# Designing a nanobody against a bacterial response regulator

A tyrosine on a helix marks the binding site on this target, a bacterial response regulator. The starting nanobody gathers side chains from CDR1 and CDR3 around it, sets CDR2 and framework residues against the neighbouring helical surface, and pairs its CDR3 backbone with a target strand.

Target sequence: MIKRILVIDDDEAIRKVFLLALEGTSFQVDTVSSGEKGIEMVQEQSYDLIYIDLKMPGMNGVDTLKKIRKINPDIPVYIITAYYGEFADQLTKAQADGLNFELMMKPLTMDQIVCLTRGILEGSTLY

Starting nanobody: QVQLQESGGGLVQAGGSLRLSCAASGTIDKILQMGWYRQAPGKEREFVAAILEGGRTLYADSVKGRFTISRDNAKNTVYLQMNSLKPEDTAVYYCAVRVLNLVLNVARLYWGQGTQVTVSS

Backbone model:
Amino acid sequence: MIKRILVIDDDEAIRKVFLLALEGTSFQVDTVSSGEKGIEMVQEQSYDLIYIDLKMPGMNGVDTLKKIRKINPDIPVYIITAYYGEFADQLTKAQADGLNFELMMKPLTMDQIVCLTRGILEGSTLY
Amino acid sequence: QVQLQESGGGLVQAGGSLRLSCAASGTIDKILQMGWYRQAPGKEREFVAAILEGGRTLYADSVKGRFTISRDNAKNTVYLQMNSLKPEDTAVYYCAVRVLNLVLNVARLYWGQGTQVTVSS
Repeated sequence: MIKRILVIDDDEAIRKVFLLALEGTSFQVDTVSSGEKGIEMVQEQSYDLIYIDLKMPGMNGVDTLKKIRKINPDIPVYIITAYYGEFADQLTKAQADGLNFELMMKPLTMDQIVCLTRGILEGSTLY
Repeated sequence: QVQLQESGGGLVQAGGSLRLSCAASGTIDKILQMGWYRQAPGKEREFVAAILEGGRTLYADSVKGRFTISRDNAKNTVYLQMNSLKPEDTAVYYCAVRVLNLVLNVARLYWGQGTQVTVSS
């Protein structure tokens, strides 16, 4: 079965980096520019991995993940952030409330995206 | 791989004090945050206190002024000094440490097994 990845980030440059990084893989990559659209995509089809930018206009990445977890509690999710300290309070509260996610720190390299993605989807528990 | 060793829990009367410790060991590139969470029977886990890499501290409103978090960077150890303890502080206290892997730039959260704190009236 083809593995499907959803990338939710309002920054076009980041969406392009994910597409380019994963171009040579067998994975299908969908990108969307908002949390609201990301929720719609998860409602319409199954994903094997979701990347969510933390800081987005309107619905931020934590709020987006909360709604996605009501649809599917088990999909691996990585929240992407440039500044851990700025969001430490919000991330700490989300963790206390039992919200499951991991973090990926900006800046992102294409090698990091490929290595992490293949590890999750092909190595099952590599990370 | 990161392992967390918690200590310092126990039974204490209301108004008393306890000091929790948590030492992190294993493959540790960079610690972004060390902290404590607690879970009372039948309740959801809640945040207690954290200390960030730069030294900034975070506290839940319910413990501000009574609890103090600190760390020893040389030992990768976080401490929670709990003063003026109340029966509602009774819970299992969990150490949590977020470690950045510098190769993948991924920050994973590790949890301890928990230590019981019981505050009797």

Residues are numbered sequentially along each chain, not by an antibody scheme. All structures and changes in binding described here come from computation, not from measurement.

1. The candidate N101F + R108K is predicted to bind better than the starting design. Binder position 101, in CDR3, has no lasting contact with the target as either residue. At position 108, arginine lay against target Y127, whereas lysine lies against target E102, a plausible partner for its positive charge. Either mutation could be responsible, and both are carried forward.

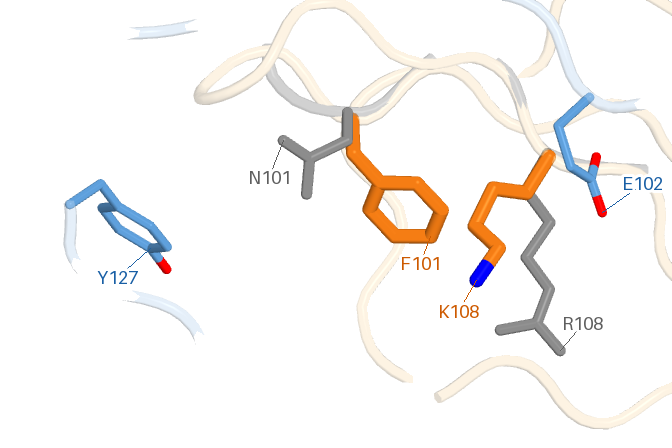
Binder mutations R108K + N101F with target E102 and Y127, showing old side chains in gray, new ones in orange and target residues in blue. Here and below, any dashes link polar atoms that lie close in one sampled model; a bond that most other predictions lack is treated as absent in the text.

2. E53D is predicted to be tolerated, leaving binding about level with the best design so far. Neither acid at this CDR2 position engages the target consistently, which probably explains why shortening the side chain matters so little. The binder keeps E53.

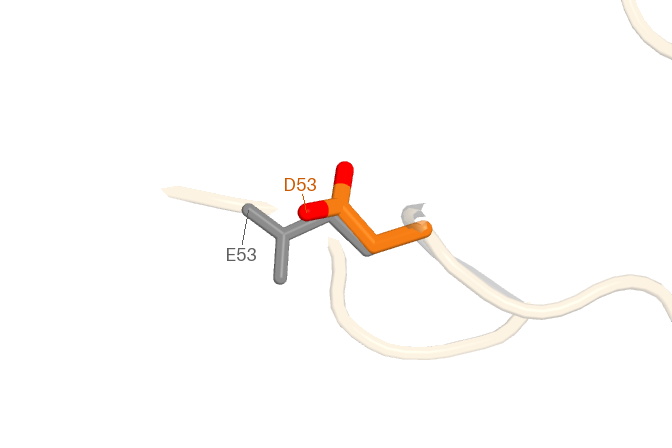
Binder mutation E53D, with no target residue near enough to draw.

3. For Q33M, the predicted effect is neutral. This CDR1 glutamine rests on target Y84 and hydrogen bonds to target Y84 and T92. Methionine gives up the hydrogen bonds but stays against the tyrosine, so nonpolar contact with the ring may make up for them. The mutation is not kept.

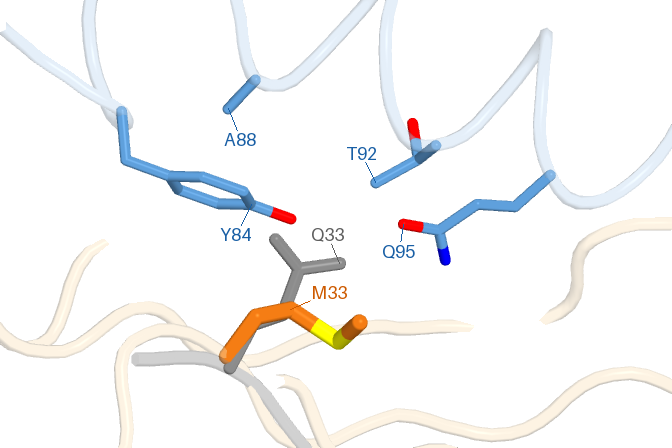
Binder mutation Q33M beside target Y84, A88, T92 and Q95.

4. Q33W is predicted to stabilize the complex. Like glutamine, tryptophan touches target Y84 and hydrogen bonds to target T92. It loses the bond to the tyrosine but now also presses against the threonine. The indole ring probably suits this helical patch because it combines a broad surface with a hydrogen bond donor. W33 joins the best design so far.

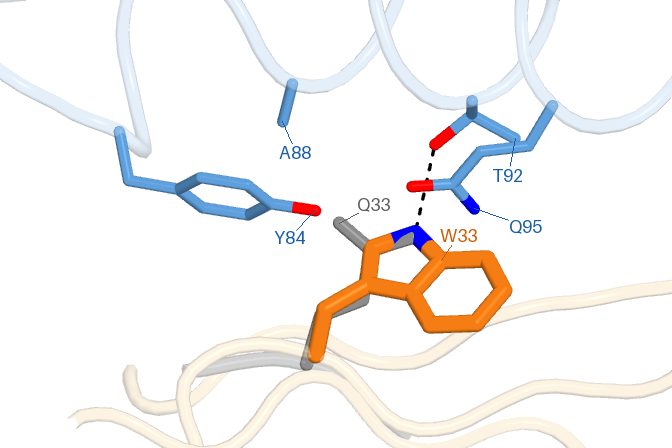
Binder mutation Q33W beside target Y84, A88, T92 and Q95.

5. R98K is predicted to be severely damaging. The CDR3 arginine lies against target Y84 and L103, hydrogen bonds to target Q95 and forms a salt bridge with target E102. The lysine candidate cannot be placed reliably on the target, so its contacts are unknown. Since the charge is preserved, arginine's reach and flat guanidinium group appear to matter. R98 stays.

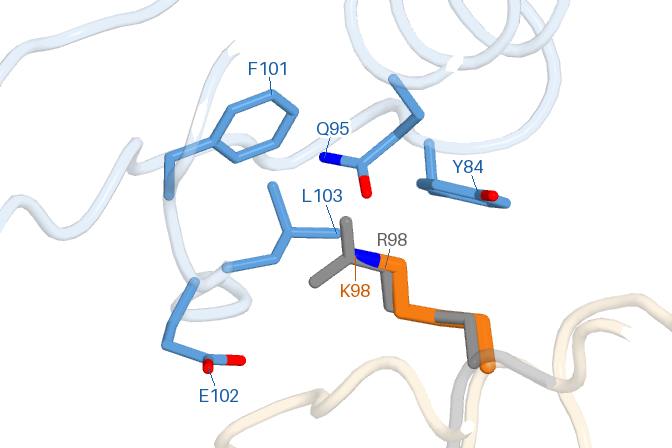
Binder mutation R98K among target Y84, Q95, F101, E102 and L103.

6. With R56H + K108Y, the nanobody is predicted to bind far worse. In CDR2, R56 forms a salt bridge with target D89, which the shorter, largely uncharged histidine hardly reaches. In CDR3, the new tyrosine stays against target E102 but meets target Y78 in place of Y127. Each mutation removes a positive charge beside a target acid, so either or both may be at fault. Neither is adopted.

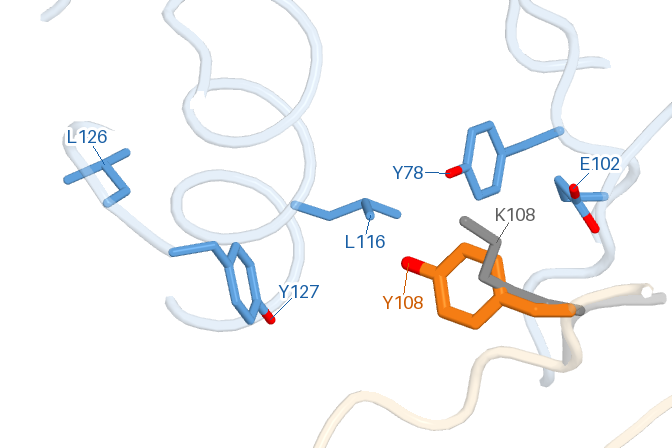
Binder mutation K108Y with target Y78, E102, L116, L126 and Y127.

7. The predicted effect of W33L is negative. Leucine still touches target T92, but it cannot hydrogen bond through its side chain and no longer reaches target Y84. Methionine, also nonpolar, did reach that tyrosine, which suggests that length and shape count here as well as polarity. The binder retains W33.

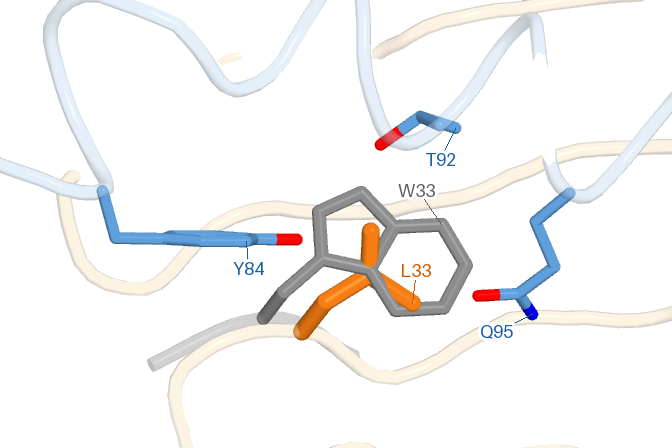
Binder mutation W33L near target Y84, T92 and Q95.

8. F101N + N105G is predicted to destabilize the complex. Binder position 101 again makes no steady contact. Glycine at binder position 105 preserves the backbone pairing with target M105, but loses asparagine's side-chain hydrogen bond and close fit to that residue. This loss, perhaps with added loop flexibility, is a plausible cause, although the reversion at 101 may contribute. The pair is set aside.

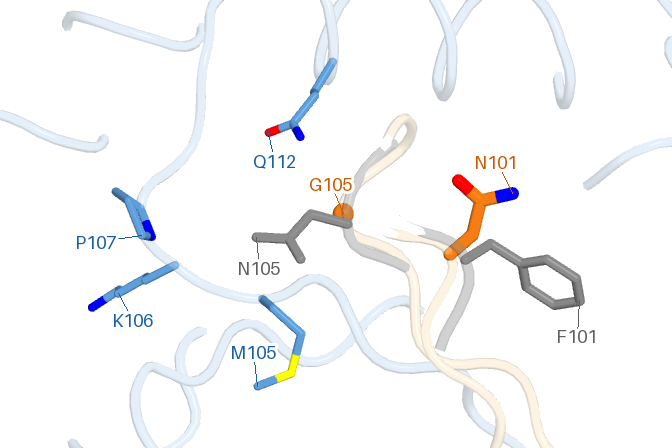
Binder mutations N105G + F101N with target M105, K106, P107 and Q112.

9. L102M leaves predicted binding essentially unchanged. Leucine and methionine both merely graze target Q112, so this CDR3 position seems too peripheral to distinguish between similar nonpolar side chains. The binder keeps L102.

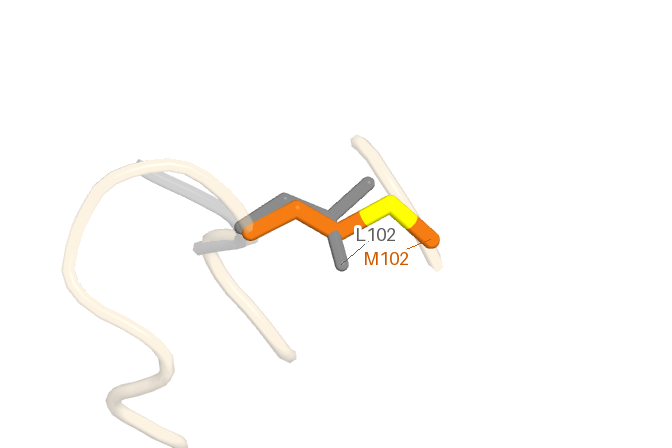
Binder mutation L102M, with no target residue close enough to be shown.

10. The candidate W33L + K108R is predicted to bind worse. As before, leucine forfeits the contact with target Y84 and the hydrogen bond to target T92. Arginine reproduces the contacts that lysine now makes with target E102 and Y127, including a hydrogen bond to the tyrosine's backbone. Because W33L alone is also unfavorable, it probably accounts for the result. Neither mutation is kept.

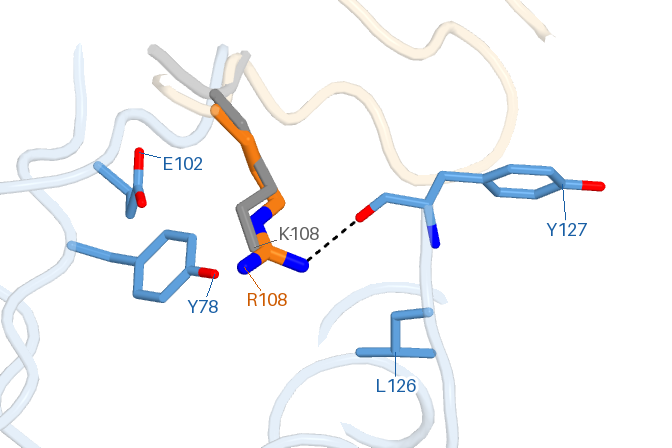
Binder mutation K108R with target Y78, E102, L126 and Y127.

11. R98Y + N105Q has a strongly negative predicted effect. No dependable model of this complex emerges, so only the old contacts offer clues. Tyrosine cannot replace arginine's salt bridge to target E102, and the longer glutamine may fit poorly against target M105. Their contributions cannot be separated, and both are dropped.

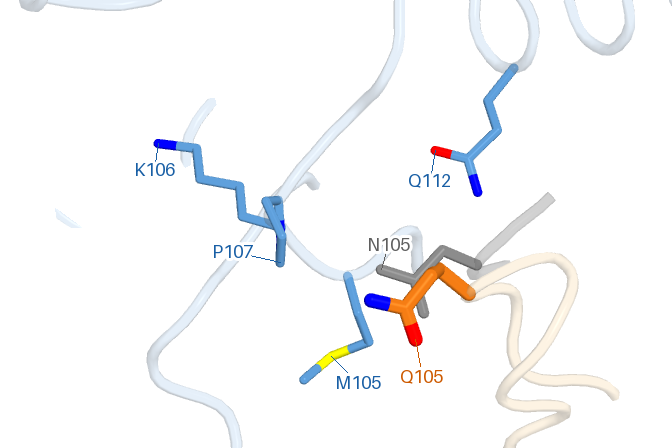
Binder mutation N105Q beside target M105, K106, P107 and Q112.

12. L32N + L102D is predicted to destabilize the complex greatly. In CDR1, asparagine loses leucine's contact with target Y84, and the adjacent W33 leaves target Y84 and T92 for Q95. In CDR3, aspartate loses only a glancing contact with target Q112. Disruption around the tyrosine seems the likelier cause, though the new negative charge could also carry a cost. Both leucines remain.

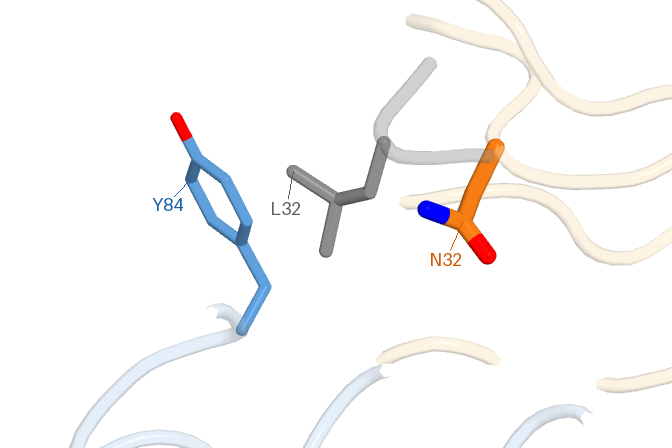
Binder mutation L32N next to target Y84.

13. L58Y is predicted to be advantageous. This CDR2 leucine simply rests against target D89. Tyrosine keeps that contact, adds a hydrogen bond to the aspartate and extends onto target T92, so a ring bearing a hydroxyl appears to suit this polar helical surface better. Nearby contacts also shift: binder W33 exchanges target Y84 for Q95, and framework F47 meets target A96. Y58 becomes part of the best design so far.

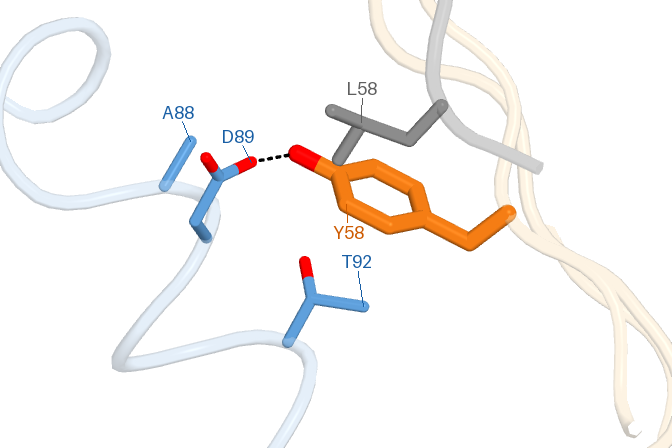
Binder mutation L58Y with target A88, D89 and T92.

14. R98Y + L100F is predicted to bind much worse. At this stage binder R98 hydrogen bonds to target Q95 and the backbone of target F101, pairs with target E102 and lies on target L103, while binder L100 only brushes target M105. The candidate's placement is too uncertain to read new contacts. Losing the arginine is the probable cause, although neither mutation is tested alone. The pair is discarded.

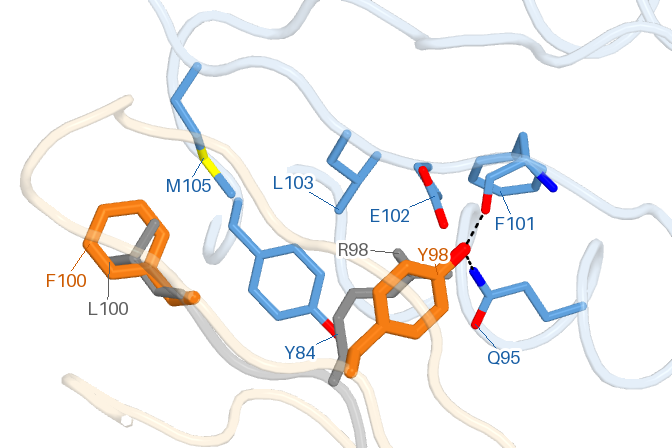
Binder mutations R98Y + L100F among target Y84, Q95, F101, E102, L103 and M105.

15. R98W is predicted to be highly damaging. Tryptophan fits against target Y84, L91, Q95 and L103 and hydrogen bonds to target Y84 and T92. However, arginine's salt bridge and hydrogen bonds are gone, and binder W33 loses its own bond to target T92. Extensive packing apparently cannot substitute for that polar network, and R98 is retained.

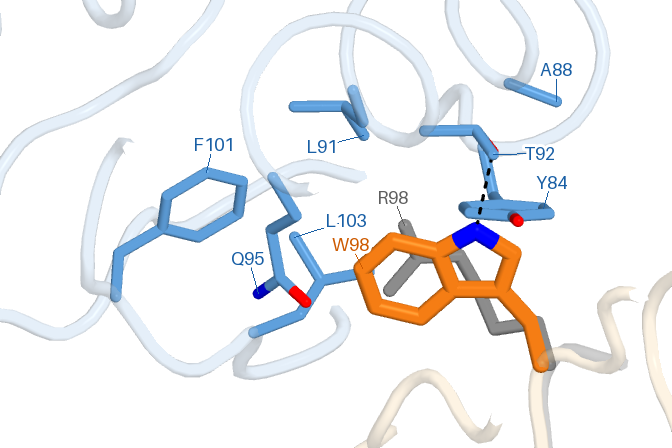
Binder mutation R98W, with the old binder laid onto the new pose, among target Y84, A88, L91, T92, Q95, F101 and L103.

16. For V106P, the predicted effect is large and negative. The CDR3 valine nestles against target Y78, M104 and L116, whereas proline leaves this hydrophobic patch for target Y127. Binder V103 loses its backbone hydrogen bond to target Q112, and binder N105 its side-chain bond to target M105. Proline's constrained backbone probably reshapes the loop. The valine stays.

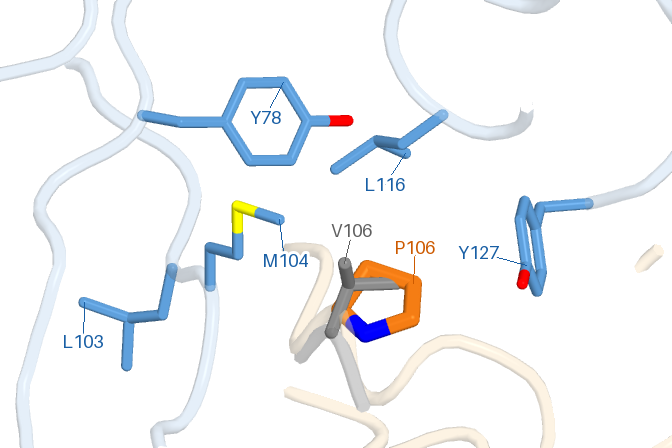
Binder mutation V106P with target Y78, L103, M104, L116 and Y127.

The best design overall is candidate 13, which carries Q33W + L58Y + N101F + R108K. It is predicted to bind far better than the starting nanobody, and its interface is modelled with confidence.

Final nanobody: QVQLQESGGGLVQAGGSLRLSCAASGTIDKILWMGWYRQAPGKEREFVAAILEGGRTYYADSVKGRFTISRDNAKNTVYLQMNSLKPEDTAVYYCAVRVLFLVLNVAKLYWGQGTQVTVSS

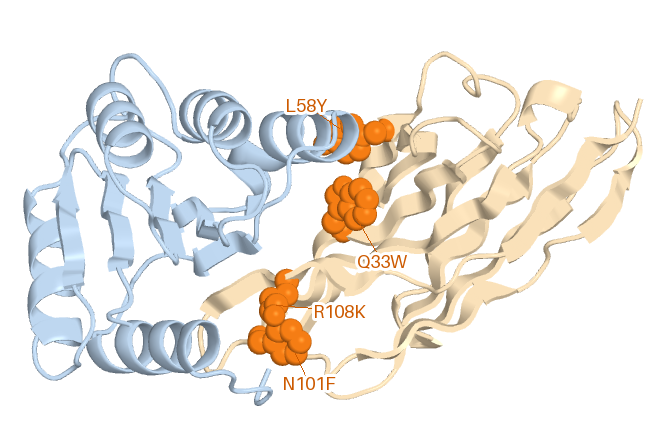
The whole final complex, with the target in pale blue, the binder in pale orange and side chains that differ from the start as orange spheres.

On the target's helical surface, the predictions favor aromatic side chains that also donate hydrogen bonds: binder W33 against target T92, and binder Y58 against target D89. They also favor keeping nonpolar L32 by target Y84, R56 by target D89 and a positive residue at 108 by target E102, although that evidence comes from paired mutations. In CDR3, they favor arginine at 98, linking target Q95 and E102, and valine at 106 in the hydrophobic patch, probably with N105 reinforcing the strand pairing. Binder positions 53 and 102 accept conservative changes, and contacts explain no role for binder F101. The changes to avoid, by these predictions, are replacing R98, even with lysine, reducing W33 to leucine, and placing proline at 106.